# Substitutions in an antibody Fv against a heavy-metal-associated domain

The target is a bacterial heavy-metal-associated domain protein. The site spans two helices and their neighbouring loops, with a mix of charged, polar and nonpolar residues.

Target sequence: MQTLELKIDGMTCGGCVNSVSRVLKAQAGVDDAQVELGRAVIRFDPAVTDAGKLRAAVEDAGYAVI

Starting Fv: VH: EVQLVQSGAEVKKPGESLKISCKGSGYSFTNINRGWVRQMPGKGLEWMGIIFLYSSRIRYSPSFQGQVTISADKSITTAYLQWSSLKASDTAMYYCARLVLFDPNSYWGQGTLVTVSS VL: DIVMTQTPLSSPVTLGQPASISCRSSQSVVSSNGLISLSWLQQRPGQPPRLLIYDISDRASGVPDRFSGSGAGTDFTLKISRVEAEDVGVYYCMQQNPKTATFGGGTKVEIK

Predicted structure:
């Protein structure tokens, strides 16, 4: 397992934390995702996924990875 | 207040090129992506594609892949939709929008009417 | 491609009466850890679309509680409990996943 920290722009209040959490936890190979406004810390299996795929998933949901 | 402001209406002839714009006004997270939606006269909404301004990634709807070019100039927070050779069937209202999955907010431009006729 | 089919195409209603709009997806909309968003848009005459409902049943910011959404699987419904003059326009369902969006054909709500 590896850990990735993302700085995330475009998270408004309310449901954005939940939205990013839902998207990240749905990615294959993600064991856990701790999400707060502007930031996510993800534990994942590098044999299944990678940092690039996780960044793209956040971006596709409507946010930016700084 | 955050707004998406589109370029003005266009009247063109078949075969001409065209580039329309969508600028984000004010500082805002609306400058993260820009989706494009077509609405032909009297018809519904059609998804065309999206550009992600931070990564410069572009995703096209299969129906529009190769039919239009989506681009952006991040330095002026502006996305573009471009045709190299317009057809009469391109006559439509074109909207830009910032899209966010599961977000209670909605950010749409005012629309750009494109009329292509002989 | 996923097809979103709306019924009715036109819904003339008397002021103060309810309206109900259906949206059916050609493929099951499975809530896979919340990756698929089913939304409803309102387009008033001469205006761009605006978000009414997201994630099937959650009202967007500033949307009155007379608007409600429901559904699951392939079948979704938007209800307006008491239609007001300002509700005239076209309503679209929209299926959105992280990569793309698909719109229904639209339902025109008008006062008779």
């Amino acid at each position: 397992m590896q850990t990735l920290e993302l700085k995330i722009d475009g998270m408004t209040c309310g449901g954005c934390v939940n939205s990013v959490s839902r998207v990240l936890k749905a990615q294959a190979g993600v064991d856990d995702a701790q999400v707060e406004l502007g930031r996510a810390v993800i534990r994942f299996d590098p044999a299944v996924t990678d940092a690039g795929k996780l960044r793209a998933a956040v971006e596709d949901a409507g946010y930016a990875v700084i | 207040e955050v707004q998406l402001v589109q370029s003005g209406a266009e009247v063109k002839k078949p075969g001409e090129s065209l580039k329309i714009s969508c600028k984000g006004s004010g500082y805002s997270f609306t400058n993260i992506n820009r989706g494009w939606v077509r609405q032909m006269p009297g018809k519904g909404l059609e998804w065309m594609g999206i550009i992600f301004l931070y990564s410069s990634r572009i995703r096209y709807s299969p129906s529009f892949q190769g039919q239009v070019t989506i681009s952006a100039d991040k330095s002026i927070t502006t996305a573009y939709l471009q045709w190299s050779s317009l057809k009469a069937s391109d006559t439509a209202m074109y909207y830009c929008a910032r899209l966010v999955l599961f977000d209670p907010n909605s950010y749409w431009g005012q629309g750009t009417l494109v009329t292509v006729s002989s | 491609d996923i097809v979103m089919t709306q019924t009715p195409l036109s819904s003339p209603v008397t002021l103060g009466q309810p309206a109900s709009i259906s949206c059916r997806s050609s493929q099951s909309v499975v809530s896979s850890n919340g990756l698929i968003s089913l939304s409803w848009l309102q387009q008033r005459p001469g205006q761009p679309p605006r978000l009414l409902i997201y994630d099937i049943s959650d009202r967007a910011s500033g949307v009155p509680d007379r608007f409600s959404g429901s559904g699951a699987g392939t079948d979704f419904t938007l209800k307006i409990s008491r239609v007001e003059a300002e509700d005239v326009g076209v309503y679209y369902c929209m299926q959105q996943n992280p990569k793309t969006a698909t719109f229904g054909g639209g339902t025109k709500v008008e006062i008779k």

All structures are modeled, and every binding outcome is a prediction from a computed interface score, not a measurement. Antibody residues are marked heavy or light and numbered sequentially along each chain.

## Design 1: heavy isoleucine 32 to aspartate

With heavy isoleucine 32 changed to aspartate, the design is predicted to bind more weakly than the start. In CDR-H1, the isoleucine rests against target Tyr63 and Ala64, whereas the aspartate cannot be placed reliably. A charge probably suits this nonpolar patch poorly.

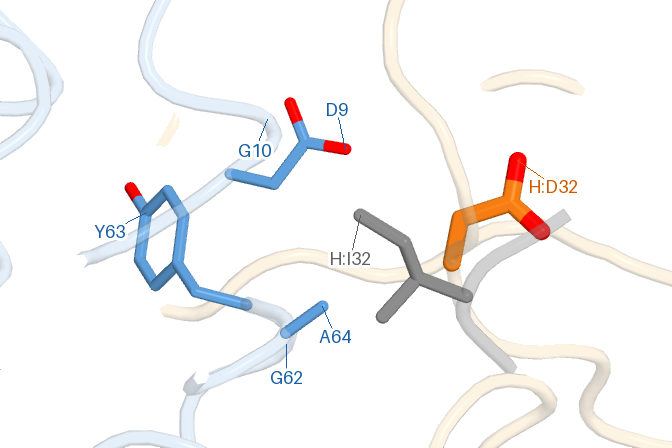
Heavy isoleucine 32 (gray) to aspartate (orange), with target residues including Tyr63 and Ala64 in blue. Only one of the repeated predictions is pictured each time, with dashes for its possible hydrogen bonds; the text follows the consensus of the predictions, so the two can differ.

## Design 2: heavy arginine 98 to asparagine; light asparagine 33 to leucine and glycine 34 to glutamate

This combination is inferior by the score. Beforehand, heavy Arg98 in CDR-H3 hydrogen-bonds to the backbone of target Gly62, while light Asn33 and Gly34 in CDR-L1 graze target Ala26 and Arg22, respectively. The new model is too uncertain to explain the loss, and the start remains the running best.

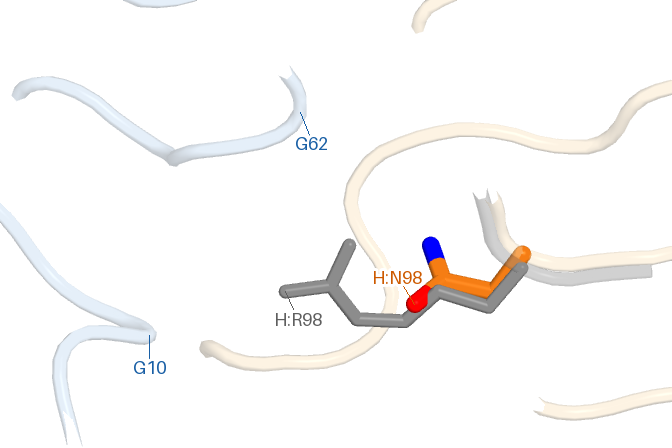
Heavy arginine 98 to asparagine, with target Gly10 and Gly62.

## Design 3: heavy tyrosine 54 to leucine, valine 100 to serine and phenylalanine 102 to histidine

Predicted binding is essentially unchanged. Heavy Leu54 in CDR-H2 keeps the contact with target Ala64, and heavy His102 in CDR-H3 keeps those with target Ser19 and Arg22. Heavy Ser100 only brushes target Ala61 and Gly62, where valine packs against Gly62 and Tyr63. These positions seem tolerant, though opposing effects could cancel. Nothing is carried forward.

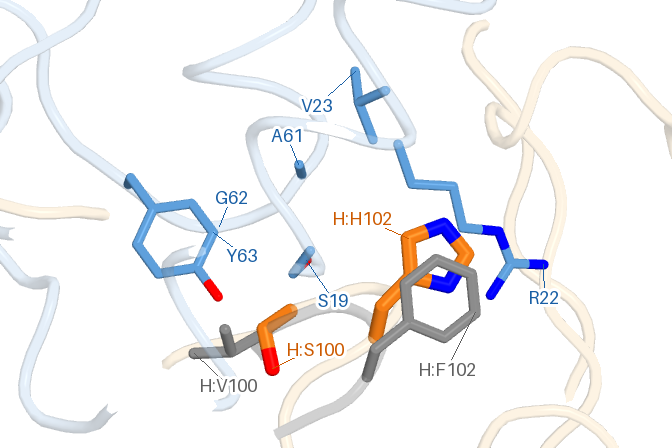
Heavy phenylalanine 102 to histidine and valine 100 to serine, with target Ser19, Arg22, Gly62 and Tyr63.

## Design 4: heavy phenylalanine 29 to serine, tyrosine 54 to methionine and phenylalanine 102 to glutamate

The design is predicted to bind more tightly and becomes the running best. Heavy position 29 in CDR-H1 trades packing against target Gly10 and Thr12 for a hydrogen bond from its backbone to target Asp9. Heavy Met54 lies lightly across target Glu59, Ala64 and Val65 instead of pressing on Ala64.

Heavy Glu102 retains target Ser19, hydrogen-bonds through its backbone to target Tyr63 and forms a salt bridge with target Arg22, which loses its bridge to light Asp55. The gain cannot be assigned to any one substitution.

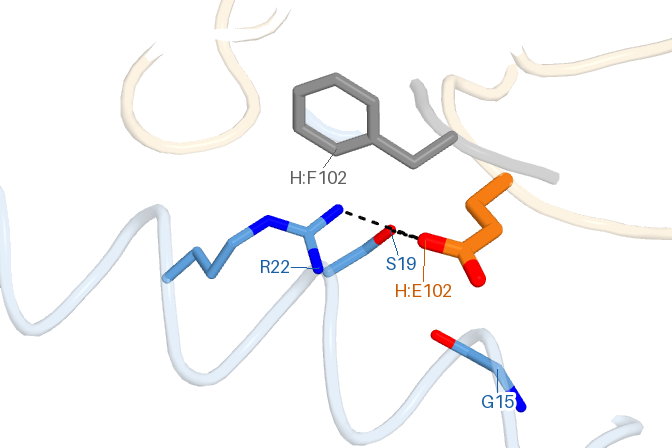
Heavy phenylalanine 102 to glutamate, with target Gly15, Ser19 and Arg22.

## Design 5: heavy phenylalanine 52 to tyrosine, valine 100 to alanine and glutamate 102 to phenylalanine

By the score this design is superior, and all three substitutions enter the running best. Heavy Tyr52 in CDR-H2 keeps the ring against target Glu59 and Asp60 and adds a hydrogen bond to Asp60, a natural partner for a hydroxyl. Heavy Ala100 gives up valine's packing and just reaches target Ala61 and Gly62. Heavy Phe102 replaces the salt bridge with packing against target Arg22 and Val23, so an acid there appears dispensable.

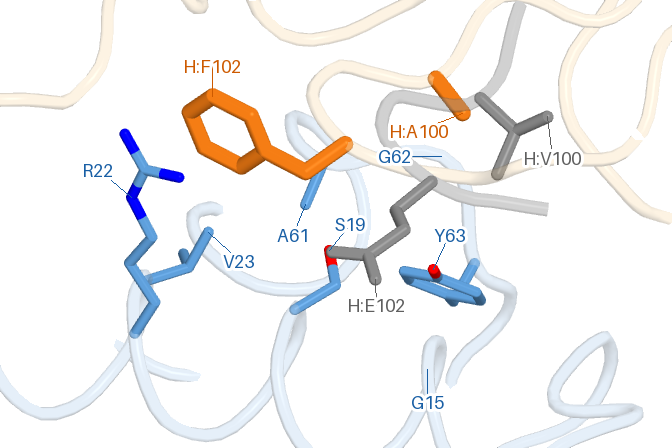
Heavy glutamate 102 to phenylalanine and valine 100 to alanine, with target Arg22, Val23, Ala61 and Gly62.

## Design 6: heavy asparagine 33 to glutamine, methionine 54 to tyrosine and leucine 101 to phenylalanine

This set is predicted to bind much more weakly and is dropped. Heavy Gln33 in CDR-H1 firms up a faint contact with target Gly62, and heavy Tyr54 settles on target Ala64. Heavy Phe101 in CDR-H3 preserves leucine's packing and backbone bond with target Ala61, adding a backbone bond to target Ser19. Elsewhere, heavy Arg57 loses its hydrogen bond to target Ala56, and heavy Phe102 its packing against target Val23. The larger side chains may unsettle their neighbours.

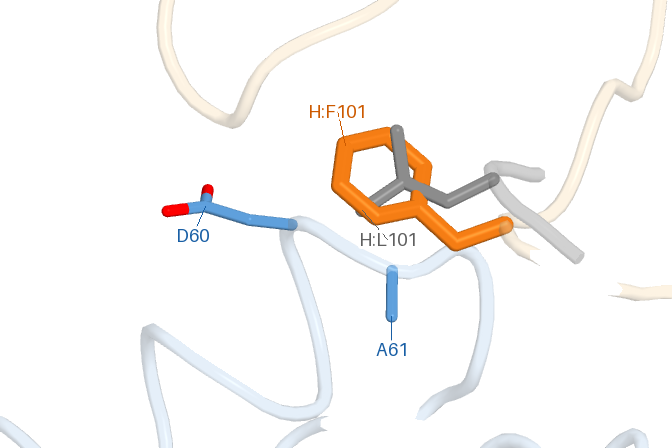
Heavy leucine 101 to phenylalanine, with target Asp60 and Ala61.

## Design 7: heavy methionine 54 to tyrosine

On its own, heavy methionine 54 to tyrosine is far inferior by the score. Methionine skims target Glu59, Ala64, Val65 and Ile66, while tyrosine concentrates on Ala64, and heavy Arg57 loses its hold on target Ala56. A flexible chain may fit here more easily than a rigid ring. Design 5 stays the running best.

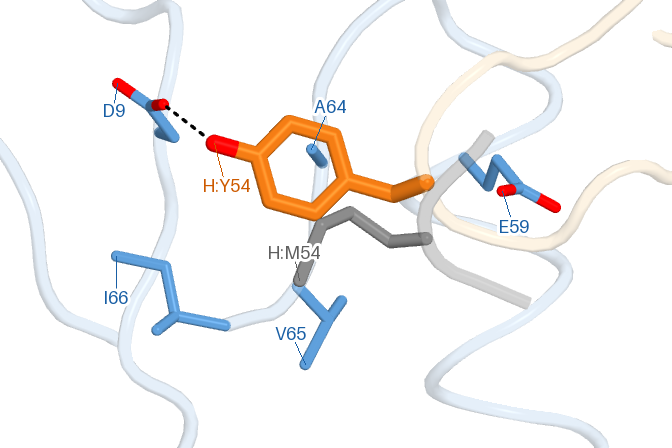
Heavy methionine 54 to tyrosine, with target Glu59, Ala64, Val65 and Ile66.

## Design 8: heavy tyrosine 52 to asparagine

Much weaker binding is predicted for heavy tyrosine 52 to asparagine, so the tyrosine stays. Its contacts with target Glu59 and Asp60 give way to a hydrogen bond to the backbone of target Tyr63, and heavy Ser55 stops bonding to target Glu59. The short amide apparently cannot replace the ring's reach and surface.

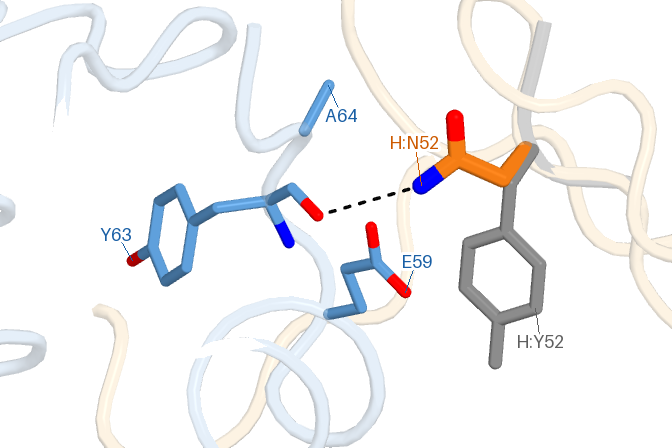
Heavy tyrosine 52 to asparagine, with the old binder laid onto the new pose beside target Glu59, Tyr63 and Ala64.

## Design 9: heavy arginine 57 to methionine and alanine 100 to valine; light leucine 35 to methionine

The result is far inferior by the score and is set aside. In the running best, heavy Arg57 in CDR-H2 holds target Ala56 and forms salt bridges with Glu59 and Asp60. Heavy Ala100 grazes target Ala61 and Gly62, and light Leu35 in CDR-L1 covers target Val23 and Ala26. None of the replacements has a dependable modeled position. Losing the positive charge is a plausible cause, but it is not isolated.

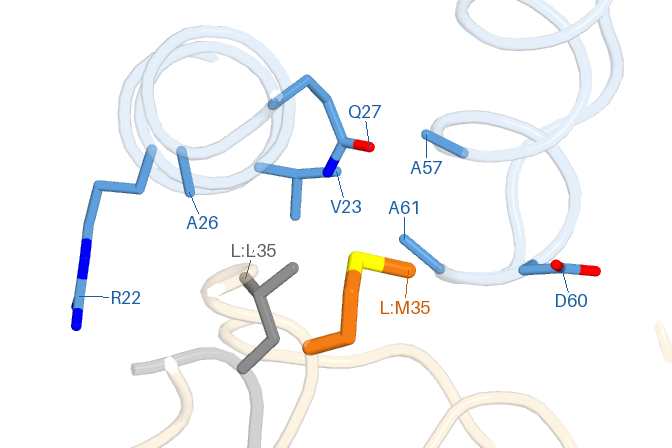
Light leucine 35 to methionine, with target Arg22, Val23, Ala26 and Gln27.

## Design 10: heavy isoleucine 32 to leucine

Heavy isoleucine 32 to leucine is predicted to bind more tightly, giving a new running best. In design 5, isoleucine makes only glancing contact with target Gly10 and Ala64, whereas leucine packs against Gly10 and Tyr63. Moving the branch farther from the backbone probably improves the fit while keeping the position nonpolar.

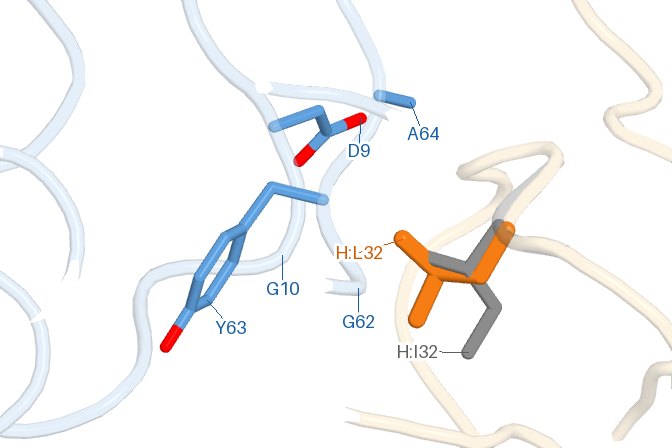
Heavy isoleucine 32 to leucine, with target Gly10, Tyr63 and Ala64.

## Design 11: heavy methionine 54 to tyrosine

Against design 10, heavy methionine 54 to tyrosine is inferior by the score. The ring now packs against target Val65 and Ile66, replacing methionine's broader, lighter touch. These contacts do not explain the loss. Methionine is retained.

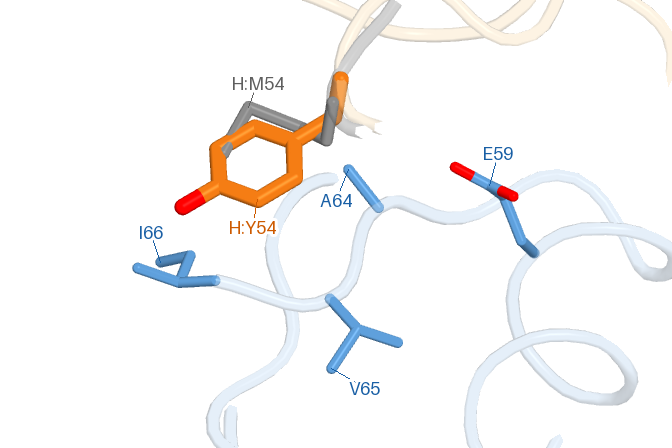
Heavy methionine 54 to tyrosine, beside target Glu59, Ala64, Val65 and Ile66.

## Design 12: heavy tyrosine 52 to asparagine

In this background, heavy tyrosine 52 to asparagine is predicted to bind far more weakly and is discarded. Asparagine again exchanges target Glu59 and Asp60 for the backbone of Tyr63. Heavy Leu32 also loses its packing, suggesting that the tyrosine helps seat the adjacent loop.

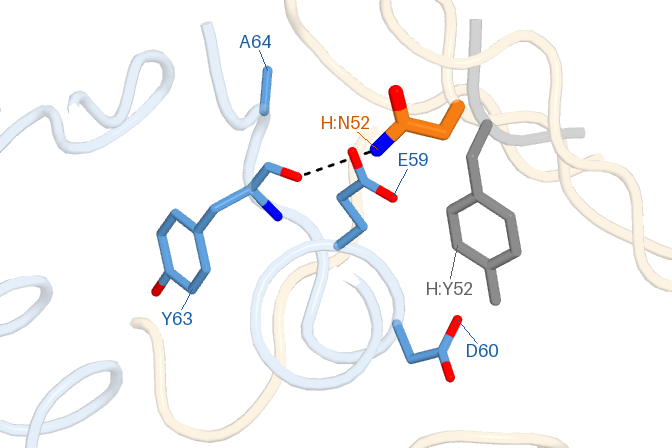
Heavy tyrosine 52 to asparagine, with target Glu59, Asp60 and Tyr63.

## Design 13: heavy arginine 98 to asparagine

Taken alone, heavy arginine 98 to asparagine is far inferior by the score. The hydrogen bond to the backbone of target Gly62 fades to a marginal contact, and heavy Phe102 and Asp103 lose their packing against target Val23 and Tyr63, respectively. Asparagine is probably too short to make the bond. Arginine stays.

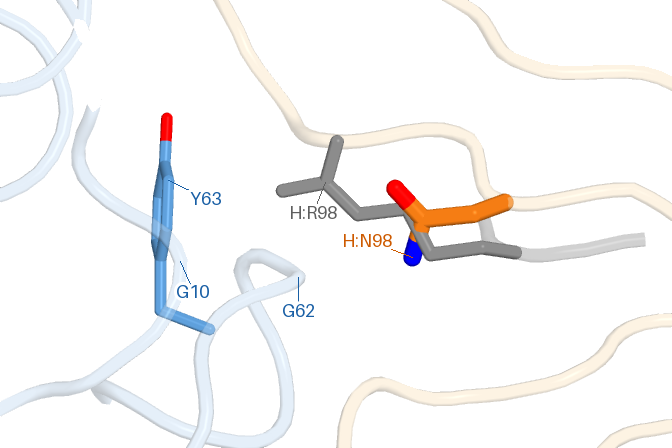
Heavy arginine 98 to asparagine, with target Gly10, Gly62 and Tyr63.

## Design 14: heavy threonine 30 to asparagine and arginine 98 to lysine; light leucine 35 to asparagine

This design is predicted to bind much more weakly and is not kept. Heavy position 30 in CDR-H1 makes no lasting target contact with either residue. Heavy Lys98 keeps the charge but loses the bond to target Gly62, hinting that arginine's geometry matters. Polar light Asn35 merely skirts target Val23, Ala26 and Gln27, giving up leucine's nonpolar packing. Either loss could contribute.

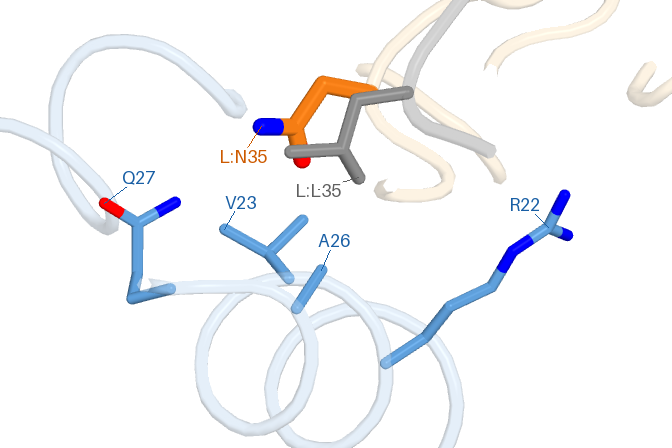
Light leucine 35 to asparagine, with target Val23, Ala26 and Gln27.

## Design 15: heavy tyrosine 52 to asparagine, methionine 54 to tyrosine and proline 104 to aspartate

By the score, the combination is far inferior to the running best. Heavy Asn52 bonds to the backbone of target Glu59 but lacks the ring's contacts. Heavy Tyr54 packs against target Glu59 and Ala64 and bonds to the backbone of Val65. In CDR-H3, heavy Asp104 loses proline's contact with target Cys13. The new bonds apparently fail to offset the losses.

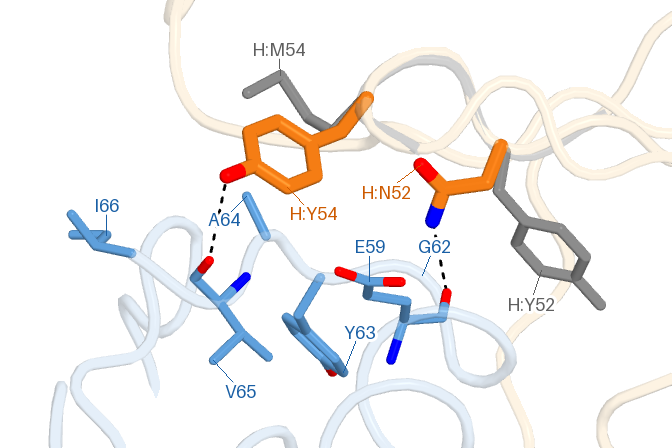
Heavy methionine 54 to tyrosine and tyrosine 52 to asparagine, with the old binder laid onto the new pose beside target Glu59, Ala64 and Val65.

## The overall best

Design 10 is the overall best, with a confidently modeled interface, and is predicted to bind far more tightly than the start. It carries heavy phenylalanine 29 to serine, isoleucine 32 to leucine, phenylalanine 52 to tyrosine, tyrosine 54 to methionine and valine 100 to alanine.

Final Fv: VH: EVQLVQSGAEVKKPGESLKISCKGSGYSSTNLNRGWVRQMPGKGLEWMGIIYLMSSRIRYSPSFQGQVTISADKSITTAYLQWSSLKASDTAMYYCARLALFDPNSYWGQGTLVTVSS VL: DIVMTQTPLSSPVTLGQPASISCRSSQSVVSSNGLISLSWLQQRPGQPPRLLIYDISDRASGVPDRFSGSGAGTDFTLKISRVEAEDVGVYYCMQQNPKTATFGGGTKVEIK

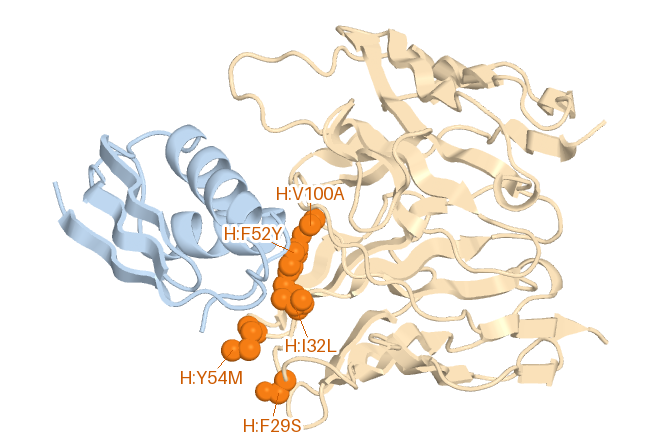
The final complex, with the target pale blue, the binder pale orange and side chains that differ from the start as orange spheres.

## What this target wants

At target Glu59 and Asp60, the predictions favor a hydrogen-bonding ring, heavy Tyr52, supported by heavy Ser55 and the positive charges of heavy Arg57 and Arg59. Single substitutions also support heavy Arg98 reaching the backbone of target Gly62, nonpolar heavy Leu32 against target Gly10 and Tyr63, and flexible methionine over tyrosine at heavy position 54.

In the model, heavy Leu101 pairs with the backbone of target Ala61, while heavy Phe102 and light Leu35 cover the helix around target Val23 and light Asp55 bridges to target Arg22. Their individual contributions are untested, and heavy positions 100 and 102 appear to accept several side chains.

The predictions disfavor aspartate at heavy position 32, short amides at heavy positions 52 and 98 and, less certainly, the loss of heavy Arg57 or light Leu35. They tend to favor keeping the network around target Glu59 and Asp60 intact over adding contacts at its expense.